# A two-helix minibinder and its variants against a DUF2281 protein

The starting design was an 83-residue minibinder that laid two helices against a DUF2281 domain-containing protein from Cyanophyceae. All structures and outcomes here were computed from models of the complex, not measured.

Target sequence: MIKELDVVTLTRDIKAHGLAKGSCGAVVHCYSDGKGFEVEFTDELGESSNVLTLERADIQLERTIIEAQVIELLNYLPEDLLAEVRDFAEFLKQKQQQKAG

Starting design: SDNLTPREERELVRKEAYEDAYELAEKFYEQLAEPDGEDSEEAQRRRRIRTEAAAERMVEANFYRIFLIHNALRRLERRRAAQ

In silico complex, binder last:
Amino acid sequence: MIKELDVVTLTRDIKAHGLAKGSCGAVVHCYSDGKGFEVEFTDELGESSNVLTLERADIQLERTIIEAQVIELLNYLPEDLLAEVRDFAEFLKQKQQQKAG
Amino acid sequence: SDNLTPREERELVRKEAYEDAYELAEKFYEQLAEPDGEDSEEAQRRRRIRTEAAAERMVEANFYRIFLIHNALRRLERRRAAQ
């Protein structure tokens, strides 16, 4: 489920605004029908931004940022510590599943 | 604050992201210390260098997305204040 502050990527070009498929933006509003979103796109220097209203089909949740961070860290670890990372991830998964509220 | 230029705000965000990444990397690498009774100055130096390198790589790989989220949060805060 896409929510405010999620990072998303375009599934297609939006040439009217100079945005290519794969361009990243951050969700700044979710419309109540669950099918429309306002997404802010900022250039790499932060000097300009554009907020577009997009449909669910125009965007996809970009989870690869966190995955890339984890993979990069793992490349520096010896194998016994990789096993510890696996065990810690399992602990967090169980904690999330056991959360009673 | 209310007087940061876009460049100054970007630099602040980068510094904060680095501090967060450093803390994460430091906690992670704490488990790499297997001193045979001692935590030498050389071992501490190597651990620090490794932690710094990991934090820098995390920020470099992810800064654009971190900055997008920061800008979106600032926009949401401005909208809330305008209500």

The binder's second helix made most of the contacts, lying across the target's strands. Its R65, L68, I69, L73 and L76 covered a largely nonpolar patch formed by target L5, V7, C24, G25 and V28, while its R75 and R79 formed salt bridges with target E40 and E38. Binder Y64 and F67, with R10 from the first helix, met the target's T42 to G46 stretch, where a strand runs into a loop. Binder L32 rested against target L81.

1. The first variant combined Y to L at position 29, A to L at position 72 and L to T at position 76. Binder Y29 had no consistent partner, A72 grazed target L5, A26, V28 and E40, and binder L76 lay against target E4, L5 and V28. By the model, this variant was far less likely to bind. It could not be placed reliably, perhaps because leucine crowded the strands or threonine covered them poorly.

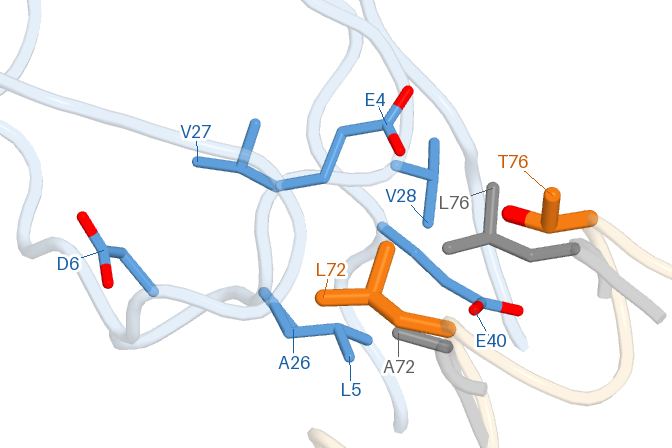
A to L at position 72 and L to T at position 76, overlaid on the earlier pose near target L5, A26 and V28, with old side chains gray, new ones orange and target residues blue. Each close-up shows one of several predicted models, with close polar atoms joined by dashes; some don't hold up in repeat predictions, and the text doesn't count them.

2. Next came P to R at position 35, where the proline had no regular contact with the target. Predicted affinity increased, and this became the working design. The arginine formed a salt bridge with target D87, and binder F28 gained contact with target F91. The charge pair may have helped settle the first helix against the target's helical region.

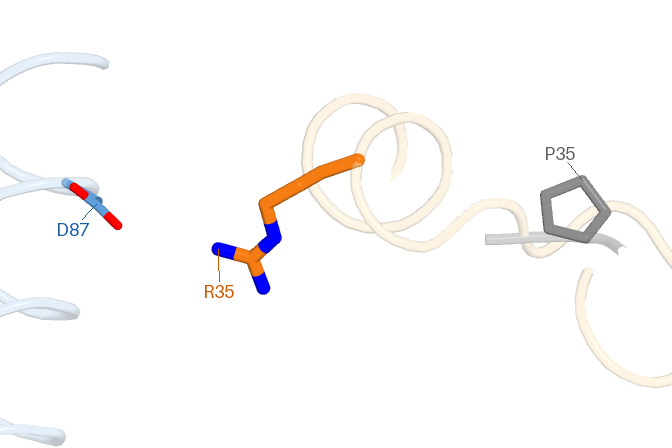
P to R at position 35 beside target D87, with the old binder overlaid on the new pose.

3. This variant paired R to K at position 65 with A to F at position 72. Binder R65 touched target V7 and formed a salt bridge with E62, while the backbone of binder A72 hydrogen-bonded to target E40. Predicted affinity decreased sharply, and no dependable arrangement emerged. A ring may not fit where the helix runs so close to the target, though the shorter lysine could also have contributed.

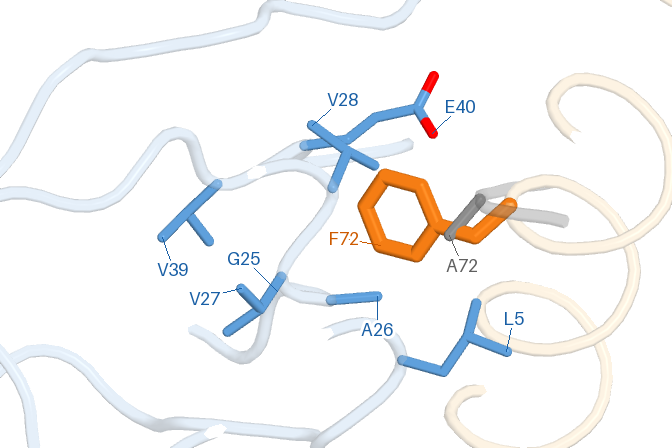
A to F at position 72, overlaid on the earlier pose among target L5, A26, V28 and E40.

4. Q to F at position 31 accompanied R to H at position 75. The glutamine only brushed target F91, whereas the arginine lay across target V28, E40 and V51, pairing with the charge of E40. The variant was less likely to bind, by the model. The phenylalanine found no lasting partner, and the histidine kept only target V28. Being shorter and mostly neutral, histidine probably could not stand in for arginine.

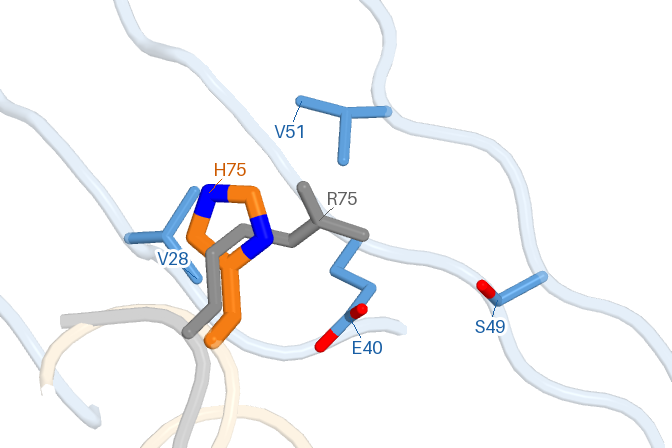
R to H at position 75, with target V28, E40, S49 and V51.

5. Three replacements came together: F to Q at position 67, L to T at position 68 and R to V at position 75. The phenylalanine had touched target G46, the leucine target C24, G25 and T42, and the arginine target V28, E40 and V51. A large decrease in predicted affinity followed. With no trustworthy placement, lost nonpolar surface and a lost salt bridge were only plausible explanations.

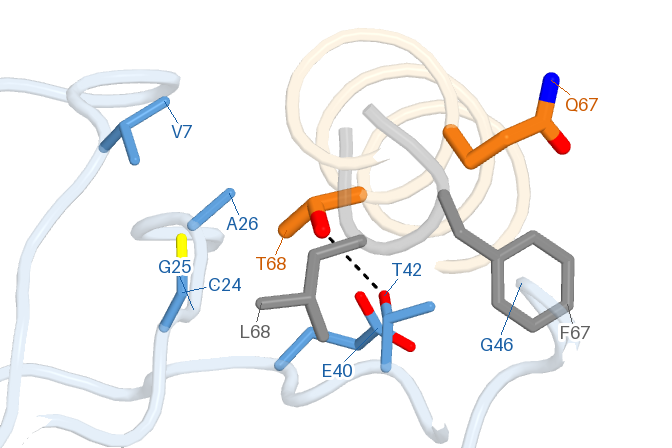
F to Q at position 67 and L to T at position 68, near target C24, G25, T42 and G46.

6. K to D at position 27 was joined by Y to V at position 64. The lysine rested on target F91, and the tyrosine met target T42 and E44, hydrogen-bonding to the T42 backbone. The model rated this variant more likely to bind, and both replacements were carried forward. The aspartate kept target F91 and added a salt bridge with K95. The valine merely skimmed target C24, and binder L68 lost target T42. Reversing the charge near a target lysine may have outweighed those losses, but neither replacement was tested alone.

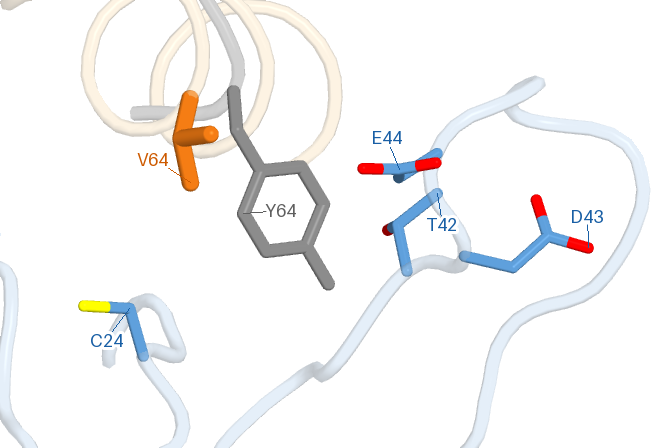
Y to V at position 64, with target C24, T42, D43 and E44.

7. The next pair was R to F at position 7 and A to H at position 72. Both old residues made only glancing contact, the arginine with target L45 and the alanine with target L5, A26, V28 and E40. Predicted affinity fell steeply, and the binder's placement became uncertain. Every enlargement of binder A72 had now fared this way, suggesting a tight space, although each came with other replacements.

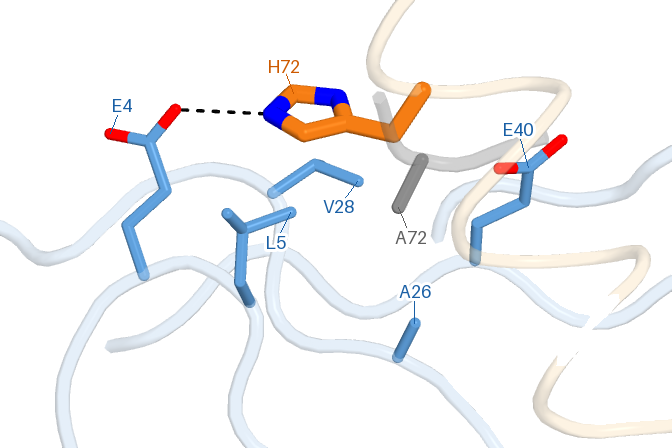
A to H at position 72, among target L5, A26, V28 and E40.

8. N to R at position 71 replaced an asparagine that hydrogen-bonded to target T42. Predicted affinity was essentially unchanged, so the asparagine stayed. The arginine reached target G46 and bonded to its backbone, while binder R65 regained target V7. One hydrogen bond had apparently been traded for another of similar worth.

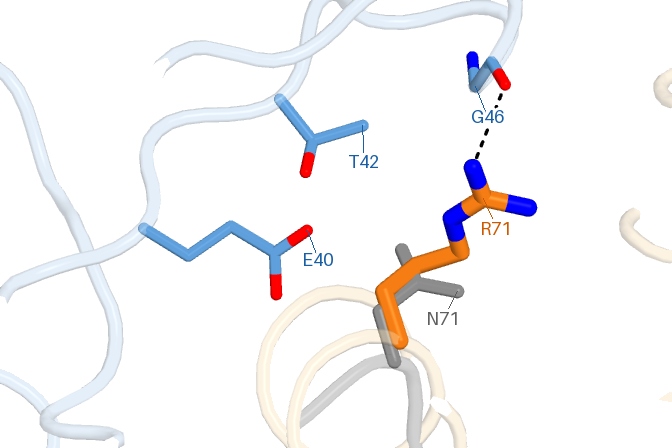
N to R at position 71, near target E40, T42 and G46.

9. This variant carried F to E at position 28, R to F at position 75 and R to L at position 79. Binder F28 sat against target F88 and F91. The arginines paired with target E40 and E38, and binder R79 also bonded to the backbone of target V28. Binding became far less likely, by the model, which settled on no convincing complex. Placing a charge against aromatic rings and removing both salt bridges could each have been costly.

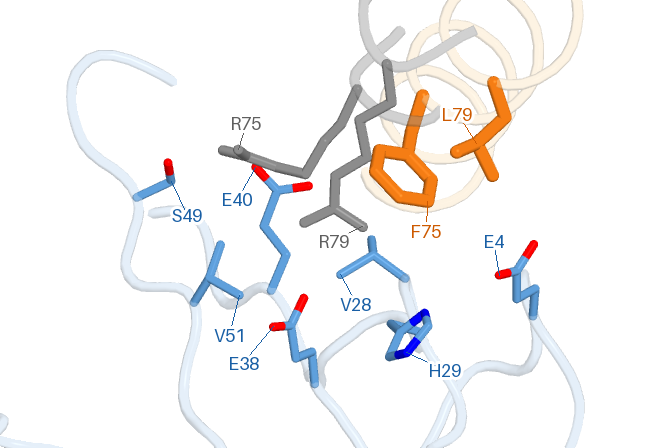
R to F at position 75 and R to L at position 79, overlaid on the earlier pose near target V28, E38 and E40.

10. R to Y at position 10 came with Q to Y at position 31 and L to K at position 73. The arginine touched target E44 and L45 and bonded to the E44 backbone, the glutamine grazed target F91 and Q94, and the leucine met target L5. Predicted affinity held about level, and nothing was kept. Binder Y10 retained only target L45, binder Y31 leaned on target F91, and the lysine still reached target L5. Binder R65 also regained target V7, so gains and losses may have cancelled.

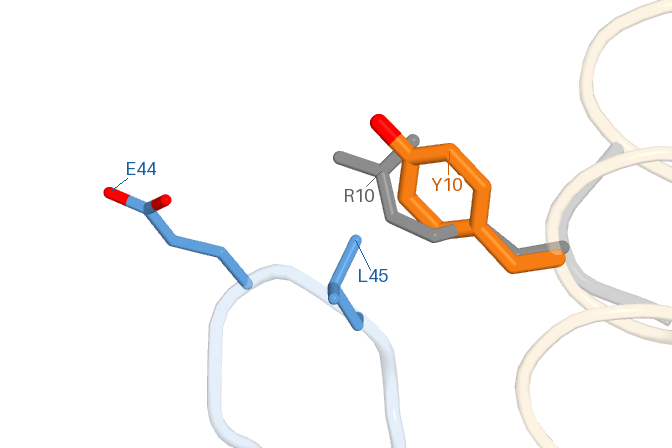
R to Y at position 10, beside target E44 and L45.

11. V to Y at position 64 was combined with N to R at position 71 and L to K at position 73. The valine had skimmed target C24, the asparagine had bonded to target T42, and the leucine had touched target L5. Predicted affinity increased, and all three entered the working design. The tyrosine lay along target T42, D43 and E44 and bonded to the T42 backbone. The arginine met target T42 and G46, bonding to the G46 backbone, and the lysine kept target L5. Binder P6, R65 and L68 picked up target G46, V7 and T42, respectively. A fuller grip on the loop was a likely reason, though no single replacement could be credited.

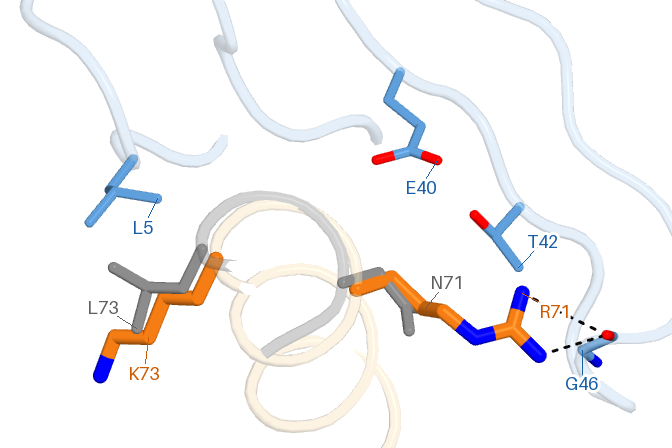
N to R at position 71 and L to K at position 73, with target L5, T42 and G46.

12. P to S at position 6 changed a proline that lay against target G46 and E47. By the model, the variant was about as likely to bind, and it was not adopted. The serine hydrogen-bonded to the backbone of target G46, perhaps making up for the lost ring contacts.

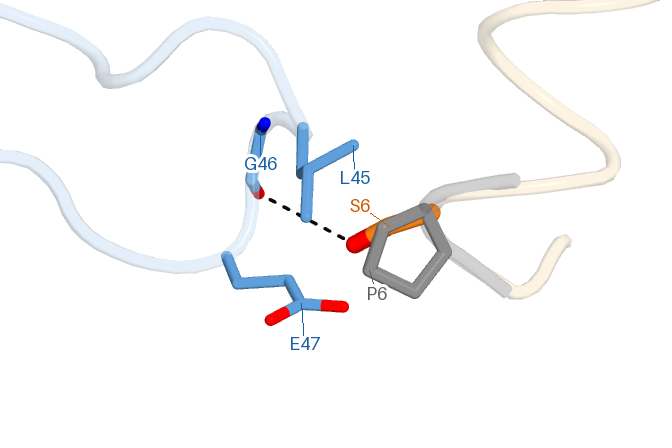
P to S at position 6, near target L45, G46 and E47.

13. Q to Y at position 31 was then tried alone, with the glutamine now resting on target F91. There was no appreciable change in predicted affinity, and the glutamine remained. The tyrosine made no persistent contact, which suggested that this position contributed little.

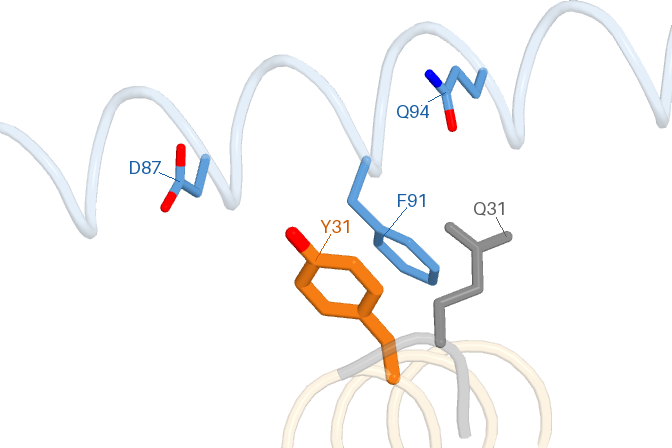
Q to Y at position 31, with target D87, F91 and Q94.

14. F to Y at position 28 added a hydroxyl to the ring lying against target F88 and F91. The variant was more likely to bind, by the model, and became the working design. The tyrosine kept both aromatic partners and gained no new one, so the contacts did not explain the improvement.

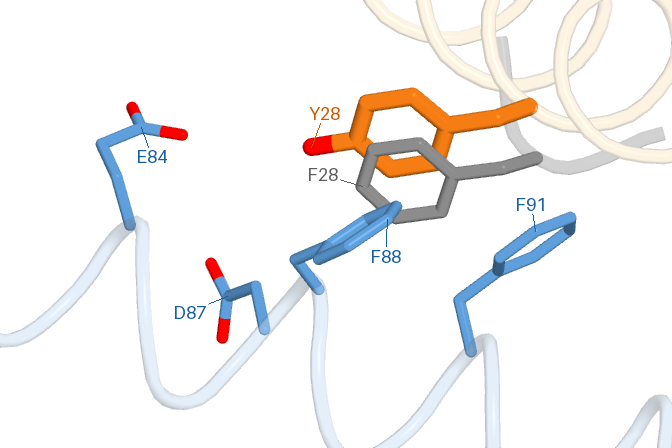
F to Y at position 28, among target E84, D87, F88 and F91.

15. This variant combined Y to R at position 28, Y to Q at position 64 and R to M at position 75. The first tyrosine met target F88 and F91, the second target T42 through E44, and the arginine target V28, E40 and V51. Predicted affinity decreased greatly. Binder R28 still touched both target rings, but the glutamine had no stable partner, the methionine kept only target V28, and binder R71 lost target G46. A looser hold on the loop and the missing salt bridge probably both mattered.

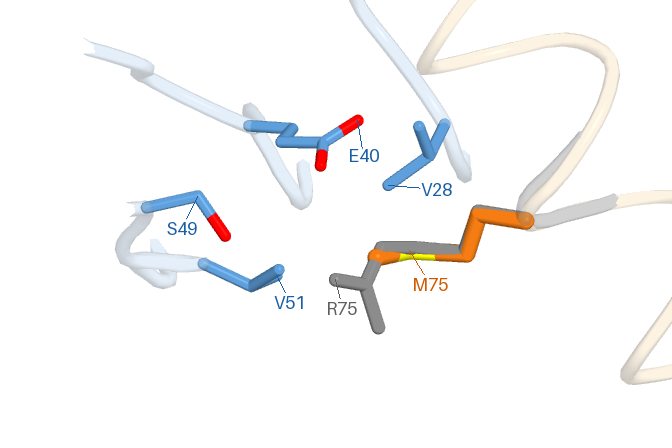
R to M at position 75, near target V28, E40 and V51.

16. L to H at position 68 was paired with R to M at position 79. The leucine covered target C24, G25 and T42, and the arginine engaged target E38 and the V28 backbone. The model made this variant less likely to bind. The histidine lost target G25, and the uncharged methionine only brushed target V28. Binder Y64 moved from target T42 to C24 and E62, and binder R10 lost its bond to the target L45 backbone. Either the lost charge pair or the disturbed loop contacts could have been responsible.

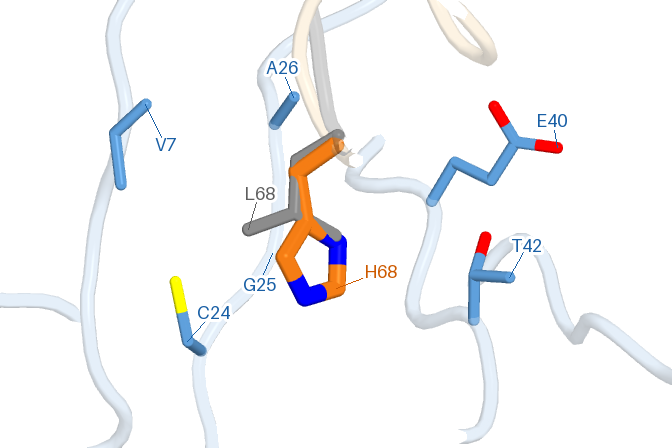
L to H at position 68, among target V7, C24, G25 and T42.

17. L to R at position 76 replaced the leucine lying on target E4, L5 and V28. Predicted affinity stayed much the same, and the leucine was retained. The arginine kept target L5 and, along with binder R80, formed a salt bridge with target E4, while binder A72 settled against target A26. These gains may have been offset by the loss of target V28 contacts at binder positions 76 and 79.

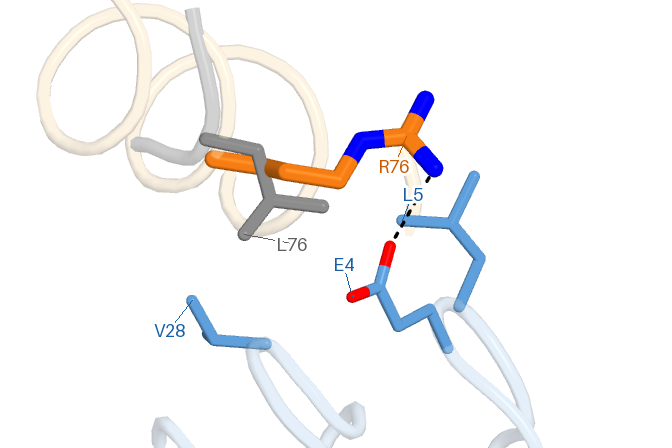
L to R at position 76, with target E4, L5 and V28.

18. L to Y at position 68 altered only the leucine over target C24, G25 and T42. Predicted affinity decreased. Like histidine, the tyrosine lost target G25, and binder Y64 again let go of target T42. Binder R10 switched its backbone hydrogen bond from target L45 to E44. A rigid ring seemed to fit the surface over the glycine less well than branched, nonpolar leucine.

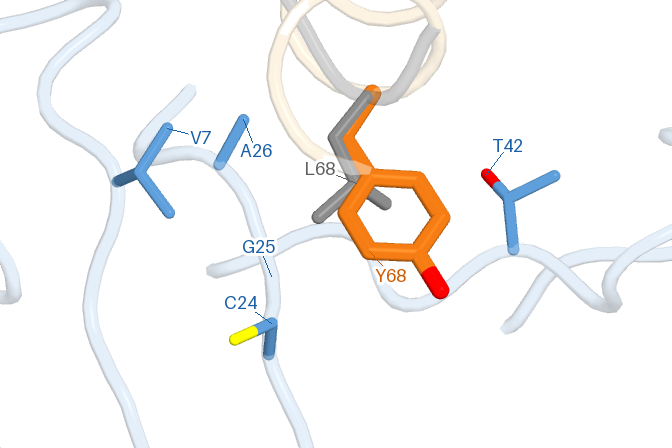
L to Y at position 68, near target C24, G25, A26 and T42.

19. L to I at position 24 changed a leucine that touched target F91, L92 and K95. By the model, binding was about equally likely, and the working design stood. The isoleucine, which branches closer to the backbone, kept only target K95, suggesting that the other contacts were dispensable here.

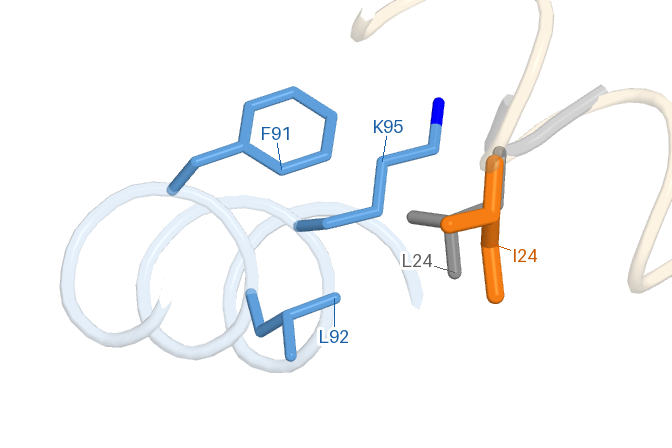
L to I at position 24, beside target F91, L92 and K95.

The best design overall was variant 14, which by the model was far more likely to bind than the start. It carried K to D at position 27, F to Y at position 28, P to R at position 35, N to R at position 71 and L to K at position 73.

Final design: SDNLTPREERELVRKEAYEDAYELAEDYYEQLAERDGEDSEEAQRRRRIRTEAAAERMVEANFYRIFLIHRAKRRLERRRAAQ

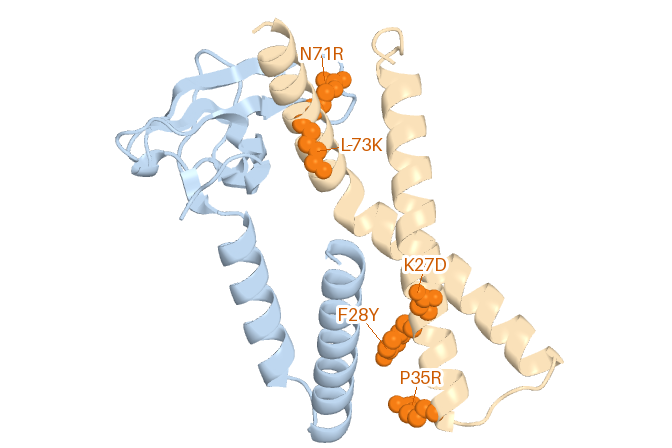
The whole final complex, with the target pale blue, the binder pale orange and the side chains that differ from the start as orange spheres.

On the target's strands, the predictions favored a nonpolar helix face bordered by positive charge. That meant leucine at binder position 68, a small alanine at 72, and arginines at 75 and 79 to meet target E40 and E38. Binder positions 73 and 76 accepted either leucine or a long, basic side chain. Around the target's loop, the favored combination was tyrosine at binder position 64 and arginine at 71, both bonding to the target backbone.

On the target's helical region, the predictions favored tyrosine at binder position 28 against target F88 and F91, with an aspartate at binder position 27 facing target K95. Arginine at binder position 35 also helped, although its salt bridge was not among the final contacts. The predictions argued against rings at binder position 68 and, from combined replacements only, against bulk at 72 or giving up the arginines at 75 and 79.